The target was a DUF3969 domain-containing protein from Psychrobacter: MNSNDMIVSTFLIGIIRLLRLGEISIDQAHFLIFCPGALSRIEENNDLKGLAPIITQALELEDILSILGIEKYQQELTQLEQILVKRLTFDGHEFL

The starting design was an 88-residue minibinder: MSKKEKILEAFEEAGEAYLDGEDPKEVGKKFYEALKERGVEVDEDIAIALFEFLELGGMLVIDDEDEKKELKAKLYKLHVEVLEELAN

Computed backbone of the complex, before any changes:
């Protein structure tokens, strides 16, 4: 995993943990990073484009909360965090 | 020293300026330079964007400067915790 991906992945994990803990709102997260502009920047960067599916899924979080409720929203946040943590702590390191 | 540990050290080095309220763009430049000194190649724009995003996270709903400082510190400390977990 390249250094750009590692840094952005760490930031995303932080944001998702703050969301899970209720320390920031989903509106703040959508303003920060879960927005079409950020997705475009990520898709255009060869080092970051592997994060595009994660950001695409995160764009749905406000709708999940408002339509499906807090329990589903918390499950989605947990799933996204697990995906990101696995990327960064992958026990089958590709460069072994 | 692992790449994750180098990133953590660089983030902590720049983070003192962030907690002191320095301009997030200048903090991001410090982070970039600290990464470069440790041989970690990243895009300067990404390093800057990280600290600009941390600053913006506090500004949408908070008019109180003390509350902004507390949220900024919380965001910073949580990112340090994530980097520490990943470095171990």
């Amino acid at each position: 995993m390249n250094s750009n991906d590692m840094i952005v992945s760490t930031f995303l994990i932080g944001i998702i943990r703050l969301l899970r803990l209720g320390e920031i709102s989903i509106d703040q997260a959508h303003f920060l990073i879960f927005c079409p502009g950020a997705l475009s920047r990520i898709e255009e960067n060869n080092d970051l484009k592997g994060l595009a599916p994660i950001i695409t899924q995160a764009l749905e979080l406000e709708d999940i909360l408002s339509i499906l409720g807090i329990e589903k929203y918390q499950q989605e946040l947990t799933q996204l965090e697990q995906i990101l943590v696995k990327r960064l702590t992958f026990d089958g390191h590709e460069f072994l | 020293m692992s790449k994750k540990e180098k990133i953590l050290e660089a983030f902590e080095e720049a983070g003192e300026a962030y907690l002191d309220g320095e301009d997030p763009k200048e903090v991001g430049k410090k982070f970039y330079e600290a990464l470069k000194e440790r041989g970690v190649e990243v895009d300067e724009d990404i390093a800057i964007a990280l600290f600009e995003f941390l600053e913006l996270g506090g500004m949408l709903v908070i008019d109180d400067e003390d509350e902004k400082k507390e949220l900024k510190a919380k965001l910073y400390k949580l990112h340090v915790e994530v980097l520490e977990e990943l470095a171990n």

The site was mostly helical. The target's Ile7 and Phe11 formed a hydrophobic patch, with Ser3 and Asn4 at one end and Arg17 and Glu23 offering charges farther along. The binder met it mainly with its third and fourth helices. All structures and outcomes here were computed, and no affinity was measured. Each step mutated the parent, meaning the best design up to that point.

## Step 1: Position 78

With serine in place of Leu78, the binder was predicted to bind far more tightly. Leucine, in the fourth helix, had rested against the target's Gly14, Arg17 and Leu18. Serine gave up Arg17, kept the others and hydrogen-bonded to the Gly14 backbone. Glycine leaves its backbone accessible, which probably suited a small polar partner. This variant became the parent.

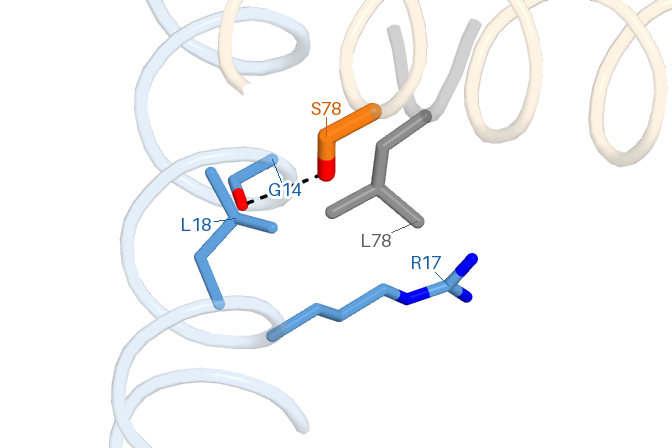
Serine (orange) in place of Leu78 (gray), with the target's Gly14, Arg17 and Leu18 (blue). Only one of the repeated predictions is pictured each time, with dashes for its possible hydrogen bonds; the text goes by what most predictions agree on, which may be fewer bonds.

## Step 2: Position 61

Asparagine in place of Val61 left predicted binding about the same. Valine, in the third helix, had touched the target's Phe31, whereas asparagine found no lasting partner. The binder's Leu56 reached that ring instead, perhaps compensating. The parent stayed.

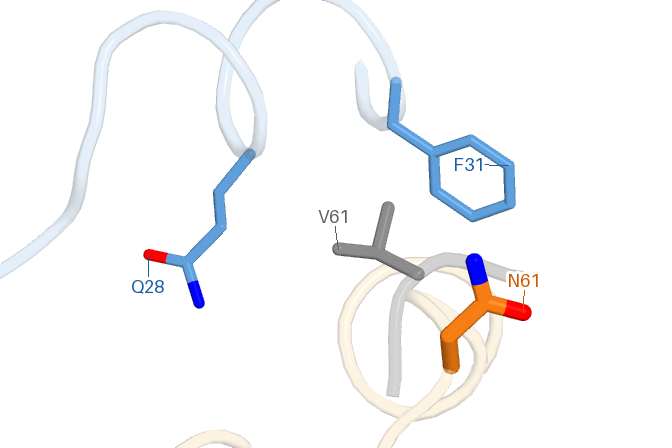
Asparagine in place of Val61, with the target's Gln28 and Phe31.

## Step 3: Positions 49 and 75

Glutamine in place of Ala49 and isoleucine in place of Leu75 gave a design predicted to bind more tightly. Position 49 only grazed the target's Arg41, before and after. Position 75 shifted from the target's Leu32 to Ile15 and Leu18, hydrophobic neighbors that may have suited isoleucine's shape. Neither mutation was tested alone, and both were carried forward.

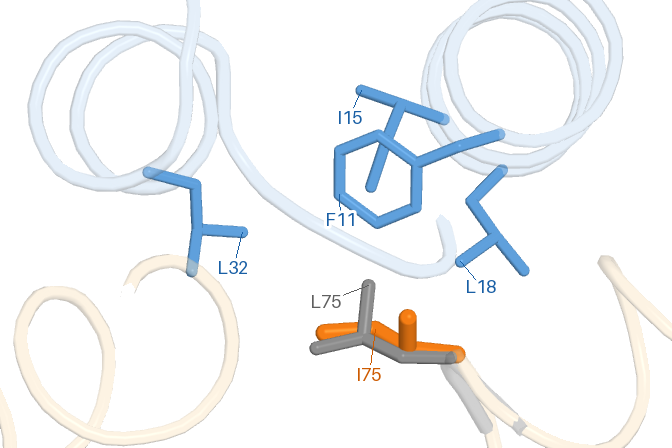
Isoleucine in place of Leu75, with the target's Phe11, Ile15, Leu18 and Leu32.

## Step 4: Position 71

Tyrosine in place of Leu71 was predicted to weaken binding, and was dropped. Leucine, in the fourth helix, had only brushed the target's Ile24 and Gln28, while tyrosine lay against both. The fuller contact did not explain the loss.

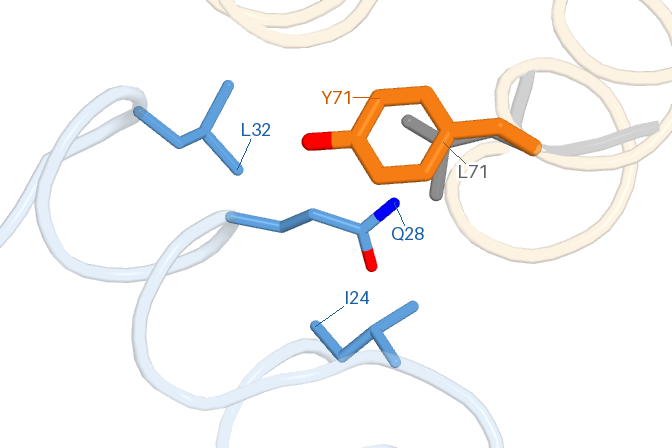
Tyrosine in place of Leu71, with the target's Ile24, Gln28 and Leu32.

## Step 5: Position 82

Given isoleucine in place of Val82, the binder was predicted to bind far more weakly. Both side chains, in the fourth helix, met the target's Thr10, Ile13 and Arg17. The extra carbon may have crowded an already snug fit, and the binder's Ile75 also lost the target's Ile15. Valine stayed.

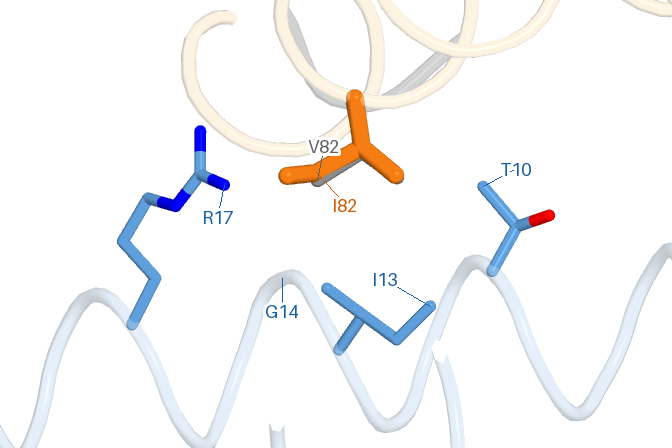
Isoleucine in place of Val82, with the target's Thr10, Ile13, Gly14 and Arg17.

## Step 6: Positions 3, 42 and 51

Glutamate in place of Lys3, alanine in place of Val42 and methionine in place of Phe51 together brought tighter predicted binding. Despite its reversed charge, position 3 kept its hydrogen bond to the target's Ser3 and its contact with Met6. Shortening loop residue 42 largely withdrew it from the target's Ser3 and Ile7, while the binder's Leu35 gained Ile7. Position 51 had no consistent contact either way. No single cause stood out, and all three mutations were kept.

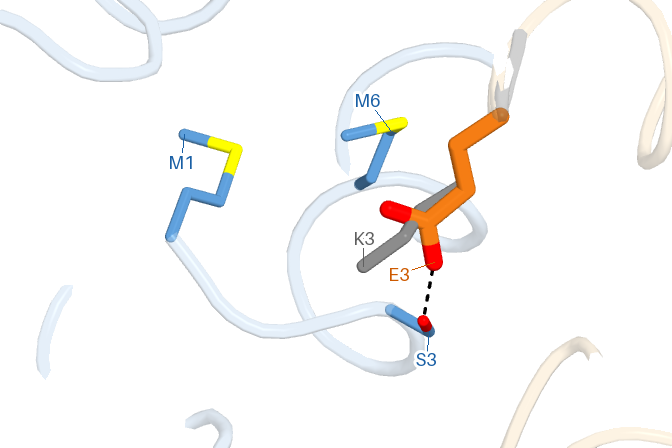
Glutamate in place of Lys3, with the target's Met1, Ser3 and Met6.

## Step 7: Positions 50, 60 and 85

A variant with alanine in place of Leu50, isoleucine in place of Leu60 and arginine in place of Glu85 was predicted to bind far more weakly. Glu85 had formed a salt bridge with the target's Arg17. Arginine put a positive charge there instead, although it also reached the target's Phe95. Position 50 still touched the target's Phe11, but position 60 lost the target's Phe31. Repulsion was a plausible cause, though not isolated. The set was discarded.

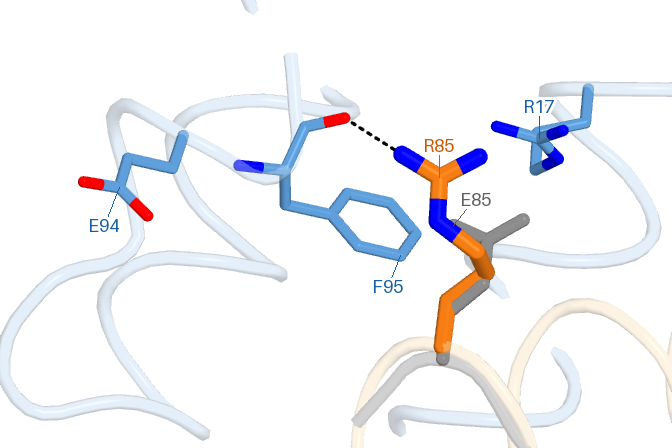
Arginine in place of Glu85, with the target's Arg17, Glu94 and Phe95.

## Step 8: Positions 46 and 86

Phenylalanine in place of Ile46, paired with arginine in place of Leu86, made predicted binding much weaker. The new ring in the third helix kept the target's Leu48 but traded Asn4 for Val8, and the binder's Asp43 stopped resting against Asn4. Arg86 still met the target's Leu88, now bringing a charge to a hydrophobic contact. Either could have hurt, and neither was kept.

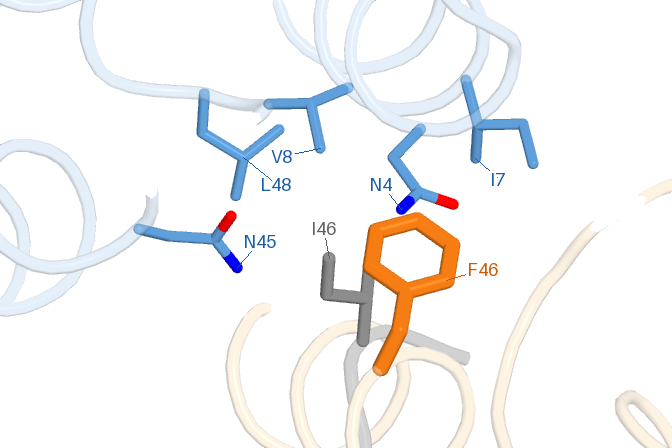
Phenylalanine in place of Ile46, with the target's Asn4, Ile7, Val8, Asn45 and Leu48.

## Step 9: Positions 53 and 82

With methionine in place of Phe53 and leucine in place of Val82, the design was predicted to bind far more weakly. Methionine kept the target's Ile33 and added Ala38. Leucine held the target's Thr10 and Ile13 but lost Arg17, and the binder's His79 lost its hydrogen bond to Thr10. As in step 5, position 82 seemed short of room, although methionine may have contributed. The parent was retained.

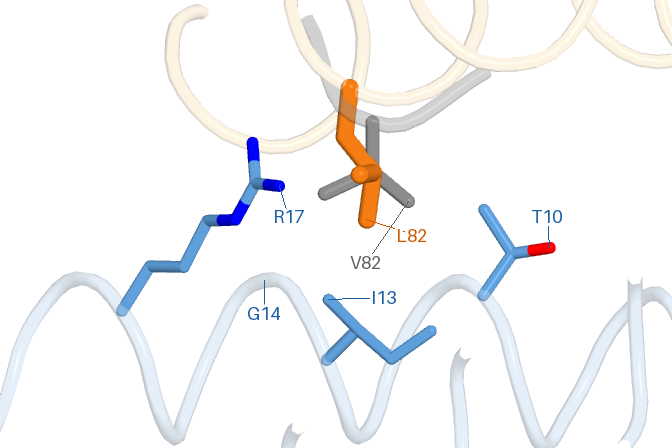
Leucine in place of Val82, with the target's Thr10, Ile13, Gly14 and Arg17.

## Step 10: Positions 54 and 71

Phenylalanine in place of Leu54 and asparagine in place of Leu71 caused a large drop in predicted binding. Position 54 still lay against the target's Phe11, while position 71 lost its faint touch on Ile24 and only skimmed Gln28. These modest contact changes offered little explanation. Both leucines stayed.

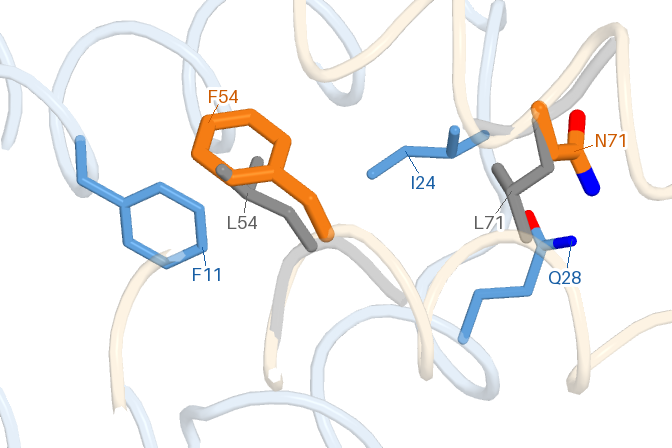
Phenylalanine in place of Leu54 and asparagine in place of Leu71, with the target's Phe11, Ile24 and Gln28.

## Step 11: Positions 7, 35 and 83

Leucine in place of Ile7, arginine in place of Leu35 and aspartate in place of Leu83 yielded a variant predicted to bind far more weakly. It could not be placed reliably on the target, so its contacts were unknown. In the parent, these positions had covered the target's Met6, Ile7 and Thr10. Introducing charges into that largely nonpolar packing may have disrupted it. The variant was set aside.

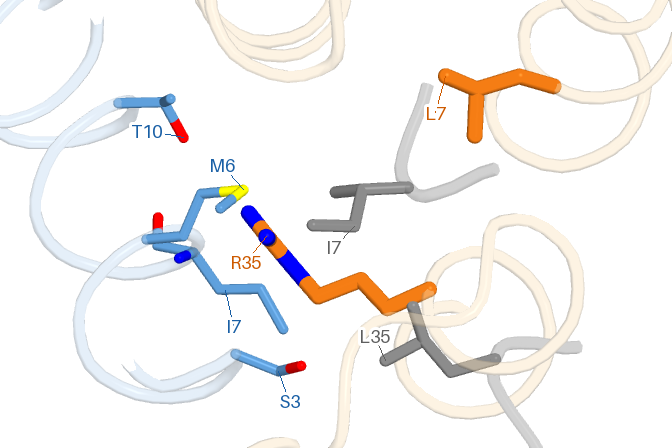
Leucine in place of Ile7 and arginine in place of Leu35, laid onto the parent's pose, with the target's Ser3, Met6, Ile7 and Thr10.

## Step 12: Position 76

Phenylalanine in place of Tyr76 was predicted to make the binder hold more weakly. Neither ring, in the fourth helix, kept in touch with the target, so any role for the lost hydroxyl was presumably indirect. Tyrosine stayed.

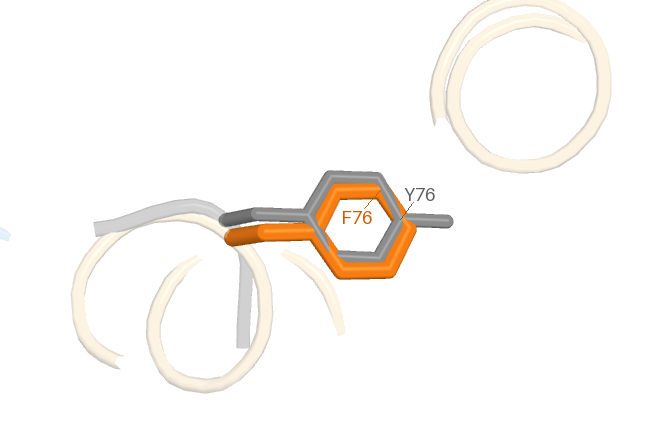
Phenylalanine in place of Tyr76, with no target residue close enough to be drawn.

## Step 13: Position 4

With alanine in place of Lys4, predicted binding became tighter. Lysine, in the first helix, had touched the target's Met6 and Leu88 and hydrogen-bonded to the Leu88 backbone. Alanine merely grazed Met6, which the binder's Leu86 now reached. Removing a long, charged chain may have let hydrophobic surfaces close together. The mutation joined the parent.

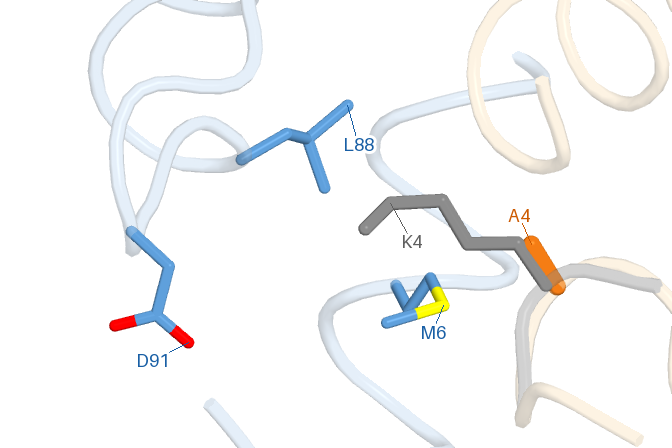
Alanine in place of Lys4, with the target's Met6, Leu88 and Asp91.

## Step 14: Position 79

Aspartate in place of His79 made little difference to predicted binding. Histidine had hydrogen-bonded to the target's Thr10 and touched Phe11, and aspartate kept only Phe11. The binder's own Phe11 and Phe31 also reached that ring, possibly offsetting the loss. The parent kept histidine.

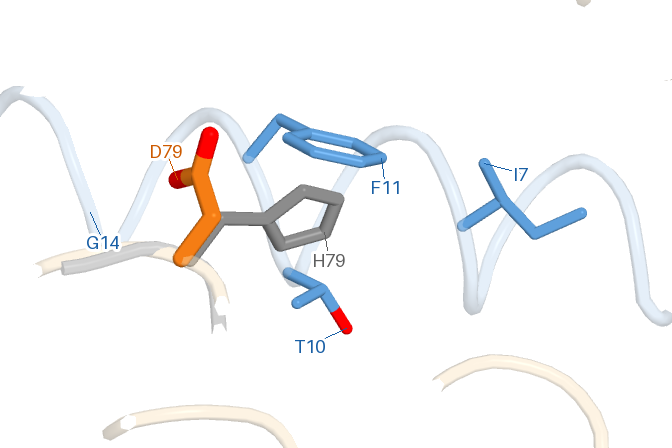
Aspartate in place of His79, with the target's Ile7, Thr10, Phe11 and Gly14.

## Step 15: Positions 11 and 47

Asparagine in place of the binder's Phe11 and leucine in place of Ala47 produced a design predicted to bind more tightly. Neither original residue had made lasting contact. Leucine reached from the third helix to the target's Ile7, while asparagine just brushed the target's Phe11, which the binder's Met51 now met too. Fuller coverage of the hydrophobic patch was a likely benefit, though the mutations were not separated. Both were adopted.

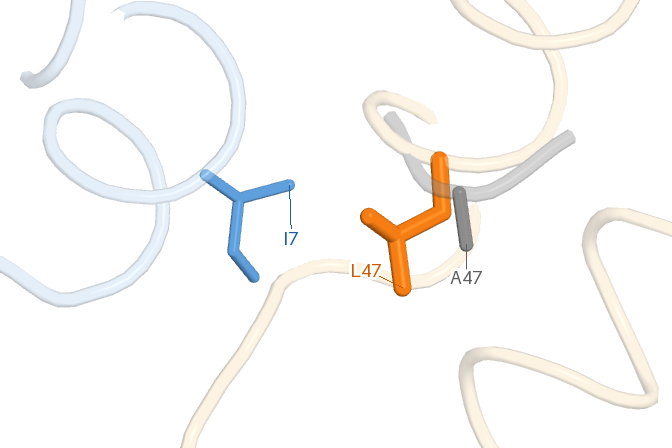
Leucine in place of Ala47, with the target's Ile7.

## Step 16: Positions 3, 54 and 75

Histidine in place of Glu3, lysine in place of Leu54 and valine in place of Ile75 were together predicted to weaken binding. Histidine preserved the contacts with the target's Ser3 and Met6. Lysine brought a charge beside the target's Phe11, while valine kept that ring and swapped Leu32 for Ile15. The binder's Leu35 and Met51 lost their hold on the hydrophobic patch, so poorer packing may have been responsible. None was kept.

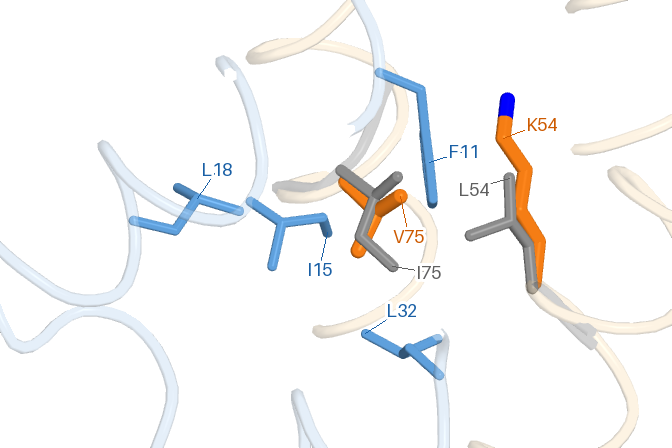
Valine in place of Ile75 and lysine in place of Leu54, with the target's Phe11, Ile15, Leu18 and Leu32.

## What the predictions favored

The best design came from step 15 and carried the mutations of steps 1, 3, 6, 13 and 15. It had a confidently modelled interface and was predicted to bind far more tightly than the starting design: MSEAEKILEANEEAGEAYLDGEDPKEVGKKFYEALKERGVEADEDILIQLMEFLELGGMLVIDDEDEKKELKAKIYKSHVEVLEELAN

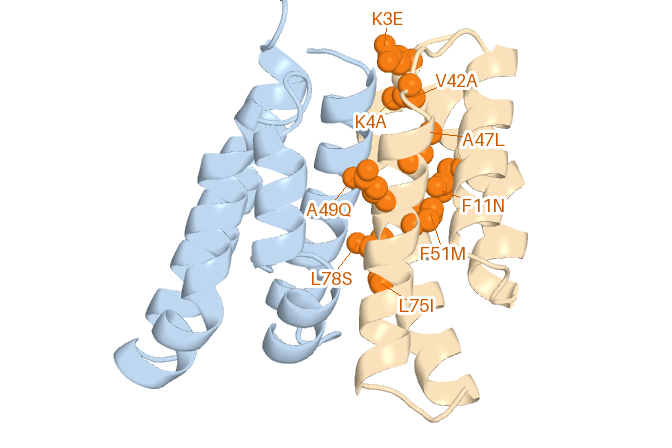
The final complex, with the target pale blue, the binder pale orange and the side chains that differ from the start as orange spheres.

The predictions favored hydrophobic cover for the target's Ile7, supplied by the binder's Ile7, Phe31, Leu35 and Leu47, and for the target's Phe11, supplied by Leu50, Met51, Leu54 and Ile75. Single mutations gave the clearest preferences on the binder: serine at 78 facing the target's Gly14 backbone, compact valine at 82, alanine at 4, and retention of Leu71 and Tyr76. The binder's Lys74 and Glu85 complemented the target's Glu23 and Arg17, while positions 61 and 79 tolerated the polar replacements tried.

The predictions argued against extra bulk at 82 and, less certainly because those mutations came in groups, against a positive charge facing the target's Arg17 or charges at the binder's hydrophobic positions 35, 54, 83 and 86.